Nanobody substitutions against an archaeal eL8/eL30/eS12/Gadd45 domain protein

The target was an archaeal ribosomal protein eL8/eL30/eS12/Gadd45 domain-containing protein, possibly just one domain of it.

Target sequence: MEAKTETVAKIKKLIEDEKIVLGTNVTLKELKKGNLSKVYLSSNVPASVKEDIEHYAKIADVEVVVTQLTNEDFGVICKKSFLISVSGQKK

Starting nanobody: QVQLVESGGGLVQAGASLRLSCAASGSISDDPYSAFGWYRQAPGKQRELVAAILAGKDDTNYADSVKGRFTISRDRAKNMVYLQMNSLKPEDTAVYYCNFKSFEDYELINSWGQGTQVTVSS

Folding the sequences together gives this model.
């Protein structure tokens, strides 16, 4: 299990590099297109969303990381006022 | 390192308004990786986000159940966060908590106030 501080640092770096997509729908779309190298899930991601992400990630051979960050934490880290359960790292 | 003190709760009739206040002190920053939030917890329910405001800018977000009725705001000079609650309903009855989250550098802050009771009678 990755430490919370290490995950925060990785996400901040992706934001600075503009290598992140935010939100379930956008992440699923990019995952299906083969444009992602990794997917991050909030600790409180809905089970149905997690299953969908894991299904397509397995097809695309993309790592899925379940973090210790809630969807509220992700929102703050990504500088968004809304909740973020799923984010994707661009290739 | 951050202290939050809520006030302004009380017993009111349905349709009334209340304004909650949260006095913040300590290591508060307007860092872009920080936010204030108002949460509430009704008896037997999980704590839920009501409203959030980013510390570095005025971006706000609201739970669907309170959109159009509640407004979160800040007074940066006084380190105050407010929740204006209009058109109150019995289902808004809960303990309301002020929250501050910060992910600046390697220091993770998640601070909560003691809560203030809001009771809305029909």
């Amino acid at each position: 299990m990755e430490a919370k501080t290490e995950t925060v640092a990785k996400i901040k770096k992706l934001i600075e590099d503009e290598k992140i997509v935010l939100g379930t729908n956008v992440t699923l779309k990019e995952l299906k297109k083969g444009n992602l190298s990794k997917v991050y899930l909030s600790s409180n991601v809905p089970a149905s969303v997690k299953e969908d992400i894991e299904h397509y990630a397995k097809i695309a051979d993309v790592e899925v990381v379940v973090t210790q960050l809630t969807n509220e934490d992700f929102g703050v880290i990504c500088k968004k006022s809304f909740l973020i359960s799923v984010s994707g790292q661009k290739k | 390192q951050v202290q939050l003190v809520e006030s302004g709760g009380g017993l009111v009739q349905a349709g009334a308004s209340l304004r909650l206040s949260c006095a913040a002190s300590g290591s508060i920053s307007d860092d872009p990786y920080s936010a204030f939030g108002w949460y509430r917890q009704a008896p037997g329910k999980q704590r839920e986000l009501v409203a959030a405001i980013l510390a570095g800018k005025d971006d706000t977000n609201y739970a669907d159940s309170v959109k159009g009725r509640f407004t979160i705001s800040r007074d940066r000079a006084k380190n105050m966060v407010y929740l204006q609650m209009n058109s109150l309903k019995p289902e808004d009855t809960a303990v309301y908590y002020c929250n501050f989250k910060s992910f600046e550098d390697y220091e993770l802050i998640n601070s909560w106030g003691q809560g203030t009771q809001v009771t809305v009678s029909s």

All structures and binding outcomes described here were computed rather than measured.

The first variant was L54I+L108N (numbering is sequential along each chain). In the nanobody, L54 of CDR2 lay against target K79, K80 and S81, and L108 of CDR3 against target K4 and T5. Predicted binding was weaker than for the starting design, which remained the baseline. The variant could not be placed reliably on the target. Altered branching at 54 or lost hydrophobic surface at 108 may have been responsible.

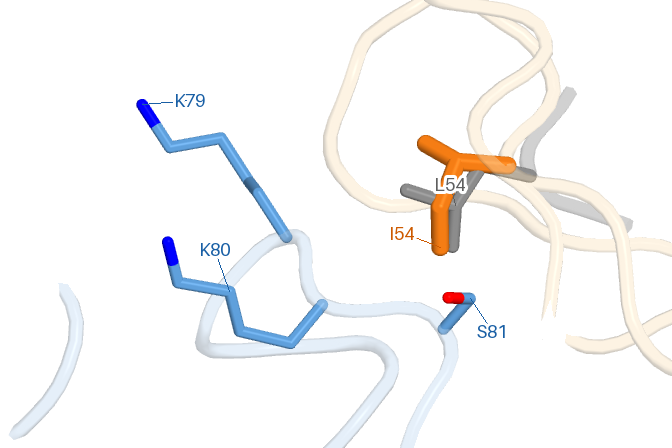
L54I beside target K79, K80 and S81, with the old side chain gray, the new one orange and target residues blue. Here and below, any dashes link polar atoms that lie close in one sampled model; the text goes by what most predictions agree on, which may be fewer bonds.

F103V+Y106G changed two aromatic residues in CDR3. F103 rested on target V8, D73, V76 and I77 and hydrogen-bonded to K12 through its backbone, while Y106 only grazed target T5. Predicted binding was far weaker, with no dependable pose. Valine probably could not fill the largely hydrophobic site of the ring, though glycine may also have loosened the loop.

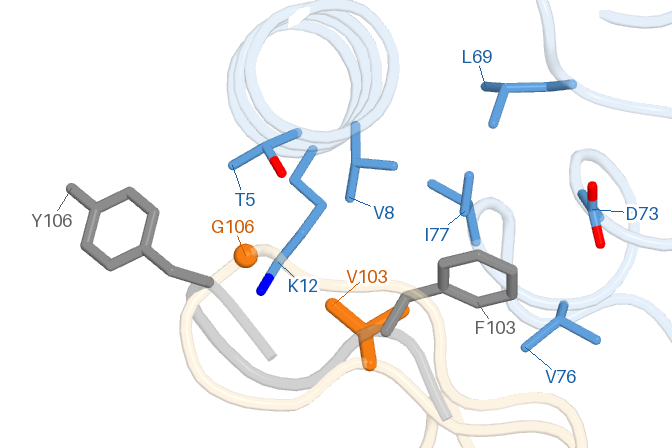
F103V+Y106G with target T5, V8, K12, V76 and I77.

K101E reversed the charge of a CDR3 lysine that lightly touched target E72, D73 and V76. This made predicted binding much weaker, and the binding geometry was left uncertain. The glutamate was probably repelled by the two target acids.

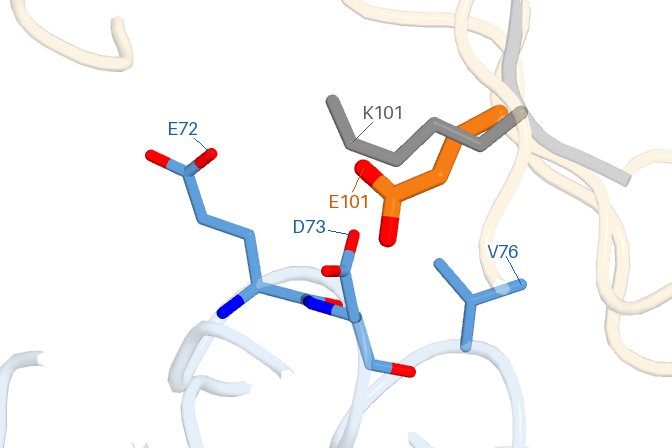
K101E, overlaid on the baseline pose, with target E72, D73 and V76.

In T60V+F103W, the CDR2 threonine had a backbone hydrogen bond to target S81, and F103 occupied the site around target V76 and I77. The pair gave far weaker predicted binding and no trustworthy pose. Valine retains the backbone groups, so crowding by tryptophan seemed the likelier cause, but neither substitution was tried alone.

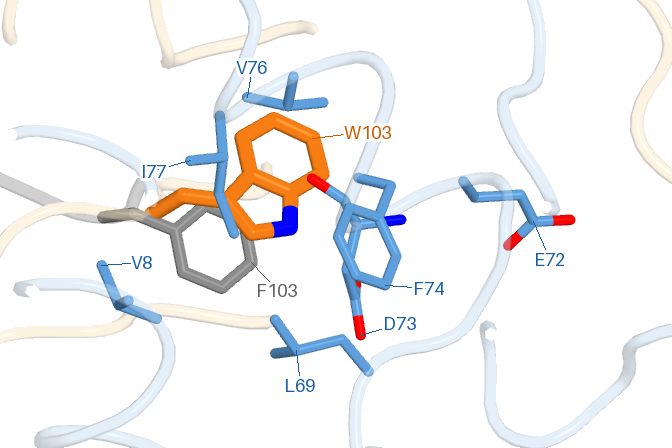
F103W, overlaid on the baseline pose, among target V8, L69, D73, V76 and I77.

S34N+L108P replaced a CDR1 serine that brushed target V76 and the leucine lying against target K4 and T5. Predicted binding became much weaker, and no reliable complex emerged. Proline may have distorted the CDR3 backbone, or asparagine may have fitted poorly beside the valine.

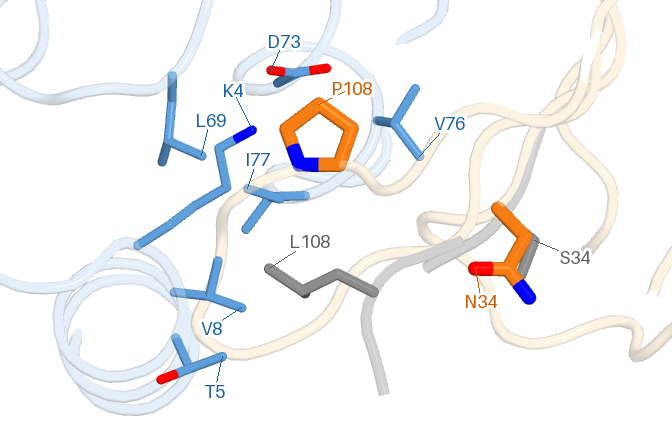
S34N+L108P, overlaid on the baseline pose, near target K4, T5 and V76.

L54F+D59S lay entirely in CDR2, where L54 met the target's K79–S81 loop and D59 made marginal contact with S81. The result was weaker predicted binding, with an uncertain pose. As with isoleucine earlier, the shape at 54 may have suited the loop less well than leucine, although each came with a second substitution.

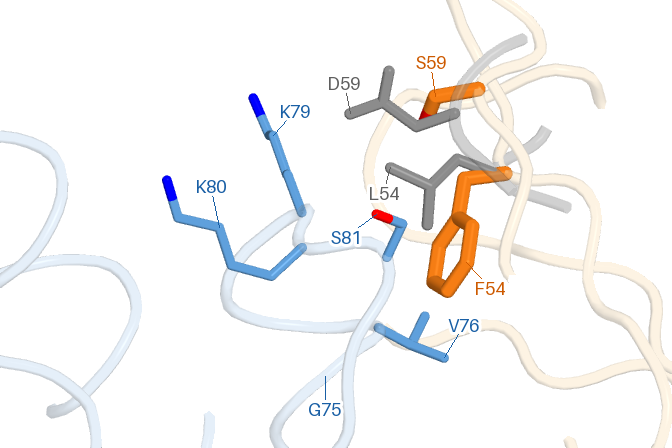
L54F+D59S beside target K79, K80 and S81.

A35L+K57Q involved a CDR1 alanine sitting against target V76 and a CDR2 lysine that skimmed target K79. Predicted binding was far weaker, and the nanobody had no convincing placement. An alanine already touching the target plausibly left too little room for leucine.

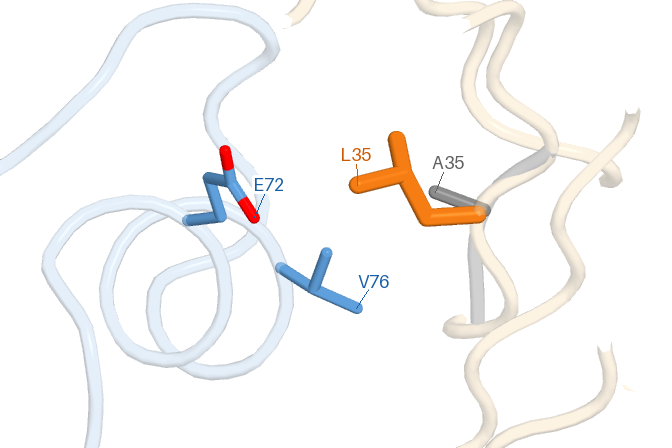
A35L, overlaid on the baseline pose, near target E72 and V76.

D59L put a hydrophobic side chain in place of the aspartate at the edge of target S81. Predicted binding was about the same, and the starting design stayed the baseline. L59 leaned on target K80, and framework L49 reached target E72. However, L54 lost K80, and T60 and N61 lost their hydrogen bonds to target S81, so gains and losses may have cancelled.

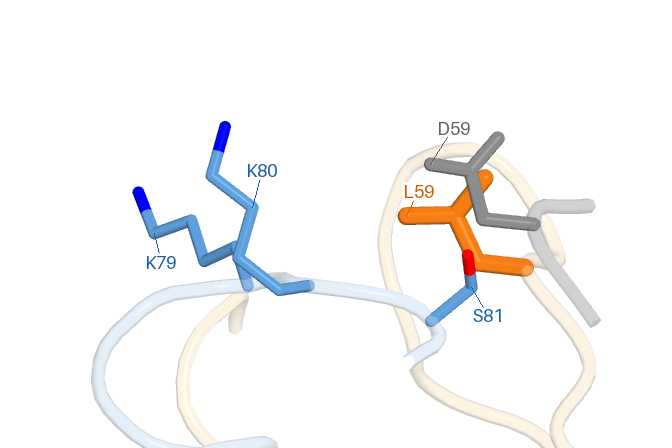
D59L with target K79, K80 and S81.

K101R+Y106R introduced arginines where the lysine lightly touched target E72, D73 and V76 and the tyrosine grazed target T5. Predicted binding was stronger, and this variant became the baseline. R101 formed salt bridges with E72 and D73 and lay against V76, while R106 still only grazed T5. The longer reach and broad charged head of arginine at 101 probably mattered most, consistent with the K101E result.

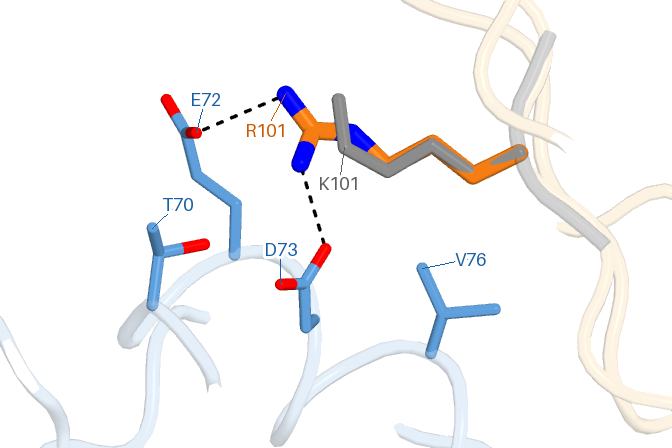
K101R with target E72, D73 and V76.

In K57N+R106D, K57 had no persistent target contact and R106 had only its slight touch on target T5. Stronger predicted binding followed, and both substitutions were carried forward. N57 remained out of contact, but D106 settled against target V8, A9 and K12, with a salt bridge to K12, while L108 lost its packing on target T5. Pairing an acid with the target lysine was the likely benefit.

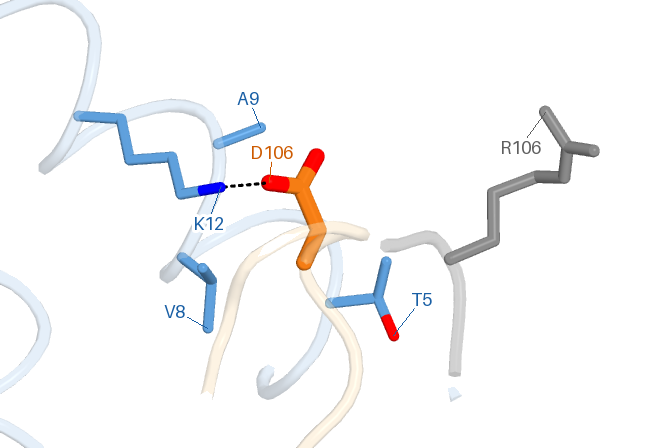
R106D with target V8, A9 and K12, the old nanobody overlaid on the new pose.

A52V enlarged a CDR2 alanine that just reached target S81. It gave stronger predicted binding and joined the baseline. V52 fitted against S81, apparently filling a small gap, and the gain came even though L49 lost contact with target L83 and N61 with target F82.

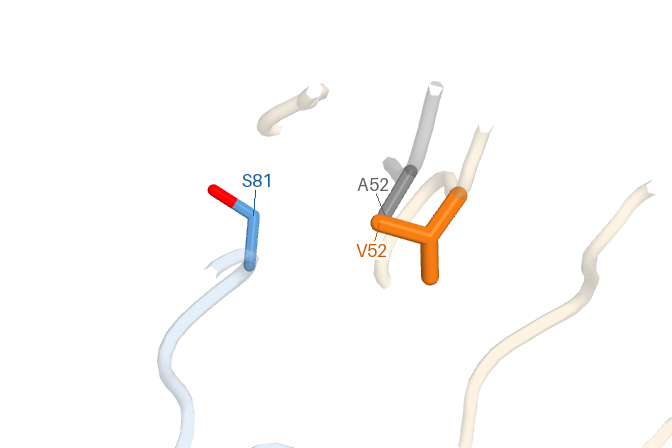
A52V beside target S81.

P32V+L108V replaced a CDR1 proline resting on target K79 and a leucine that by then only brushed target K4 and D73. Predicted binding was essentially unchanged, so neither was kept. V32 still met K79, V108 lay against K4, and A35 regained target V76. In a possibly even trade, F103 lost target L69, D106 lost its packing on target V8, and E104 lost a backbone hydrogen bond to target K12.

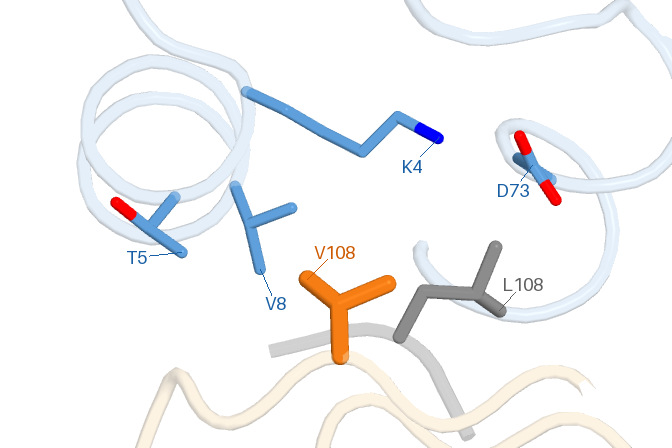
L108V with target K4, T5, V8 and D73.

S34D+D105V changed the serine near target V76 and a CDR3 aspartate at the fringe of target K12. Predicted binding came out weaker, and the baseline stood. Both new residues remained marginal, and A35 gained contact with V76, so the contacts did not explain the loss. An acid beside the hydrophobic V76 may have been unfavorable.

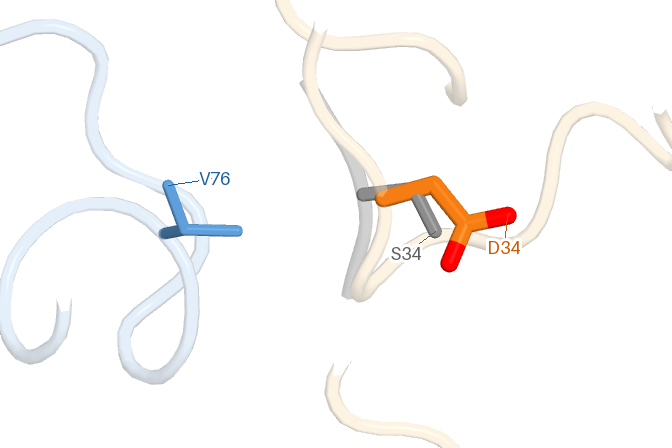
S34D near target V76.

L108V was then tried alone, shortening the leucine near target K4 and D73. Predicted binding stayed about level, and it was not adopted. V108 again met K4, and the shifts at nanobody A35, F103, E104 and D106 recurred, tying them to this substitution.

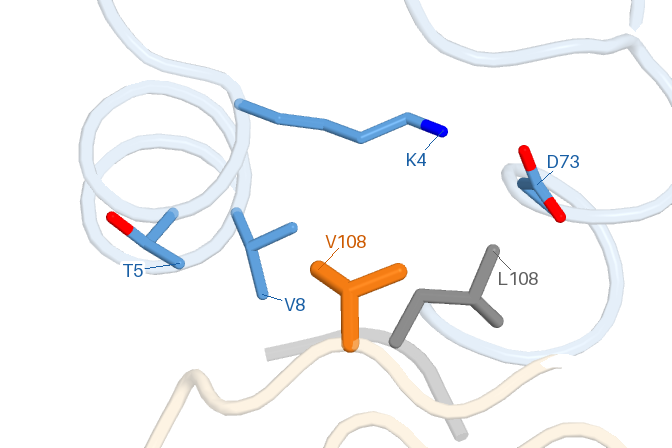
L108V on its own, with target K4, T5, V8 and D73.

P32V by itself replaced the proline on target K79. It made no appreciable difference to predicted binding, and the baseline kept proline. V32 preserved the contact and L49 regained target L83, suggesting that either small nonpolar residue could cover the lysine's aliphatic stem.

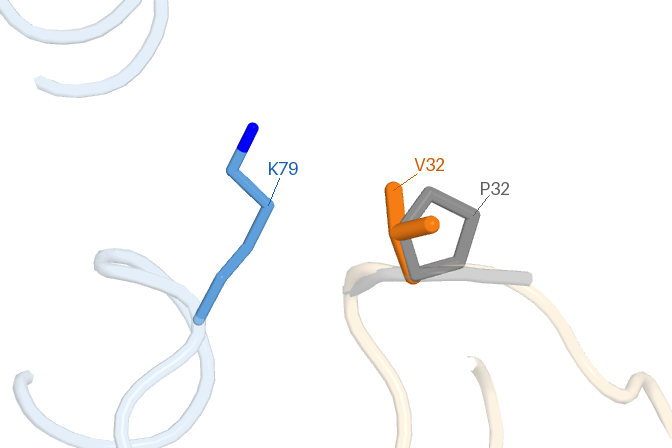
P32V against target K79.

Y33A+R101Y changed the CDR1 tyrosine spanning target K12, I77 and K79 and the arginine paired with target E72 and D73. Predicted binding was much weaker, with no credible pose, and the variant was dropped. Alanine could hardly cover the same surface and tyrosine could not form salt bridges, so either loss may have sufficed.

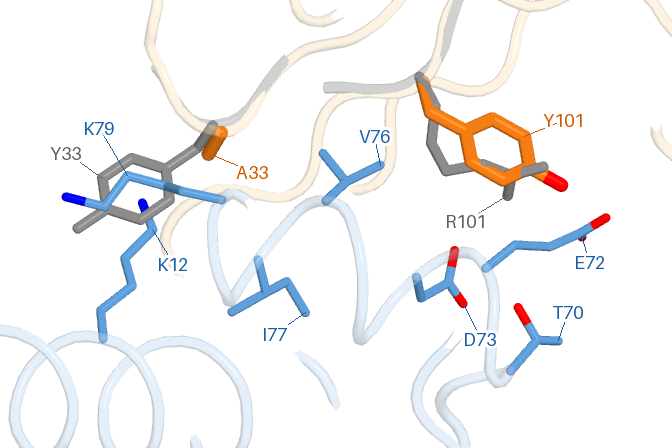
Y33A+R101Y, overlaid on the baseline pose, with target K12, E72, D73, I77 and K79.

E104A+D105T removed two CDR3 acids. E104 had a backbone hydrogen bond to target K12, and D105 only skimmed that lysine. Predicted binding was stronger, making this the new baseline. A104 kept only a slight touch on K12, T105 had no lasting contact, and E107 came to rest on target T5. These contacts did not clearly explain the gain, though less repulsion among the loop's neighboring acids may have helped.

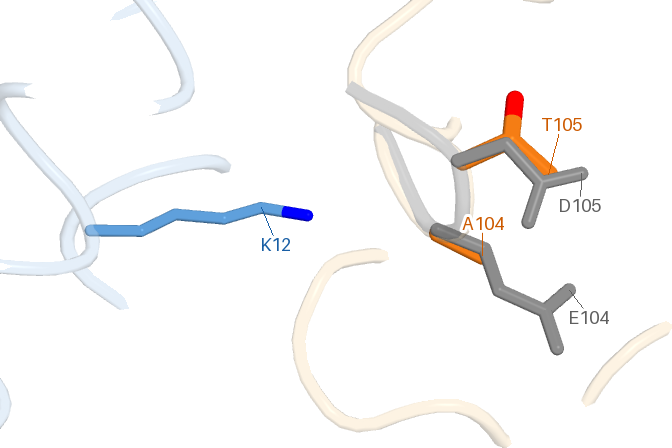
E104A+D105T near target K12.

L54P+A104V replaced the leucine along target K79, K80 and S81 and the alanine just touching target K12. Predicted binding was weaker, and neither was retained. P54 reached only S81, V104 stayed marginal, and D59 hydrogen-bonded to S81 through its backbone instead of its side chain. Lost coverage of K79 and K80 was the likely cost.

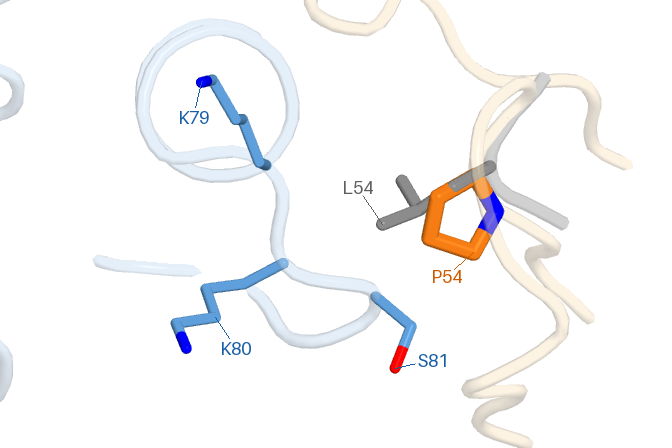
L54P with target K79, K80 and S81.

The best design overall carried A52V+K57N+K101R+E104A+Y106D+D105T. Its predicted binding was far stronger than that of the start, and its interface was modelled with confidence.

Final nanobody: QVQLVESGGGLVQAGASLRLSCAASGSISDDPYSAFGWYRQAPGKQRELVAVILAGNDDTNYADSVKGRFTISRDRAKNMVYLQMNSLKPEDTAVYYCNFRSFATDELINSWGQGTQVTVSS

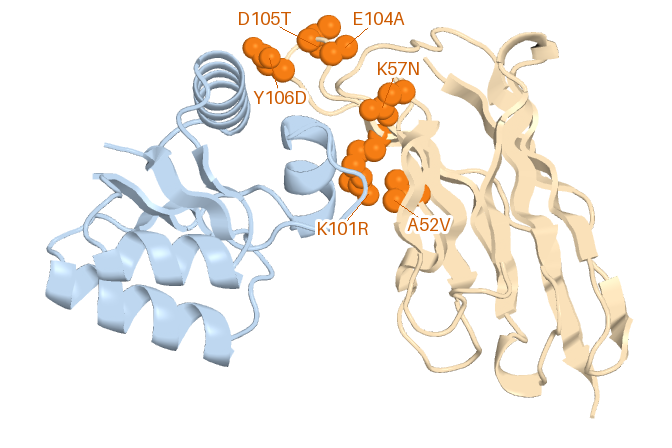
The final complex, with the target pale blue, the nanobody pale orange and side chains that differ from the start as orange spheres.

The predictions favored a hydrophobic center with matched charges on either side. Nanobody F103 covered target V8, L69, V76 and I77, and Y33 spanned target K12, I77 and K79. Arginine at 101 suited target E72 and D73, with framework Y39 also hydrogen-bonding to E72, while aspartate at 106 suited target K12. Along the target's K79–F82 loop, the favored arrangement was valine at 52 and leucine at 54, with D59 and T60 hydrogen-bonding to S81 and N61 lying against S81 and F82. Small neutral residues did well together at 104 and 105, and valine was tolerated at 32 and 108.

The clearest thing to avoid was an acid at 101. The predictions also disfavored variants that resized F103, removed the Y33 ring, enlarged A35, replaced L54 or S34, or put proline or asparagine at 108, though each of these was seen only alongside another substitution.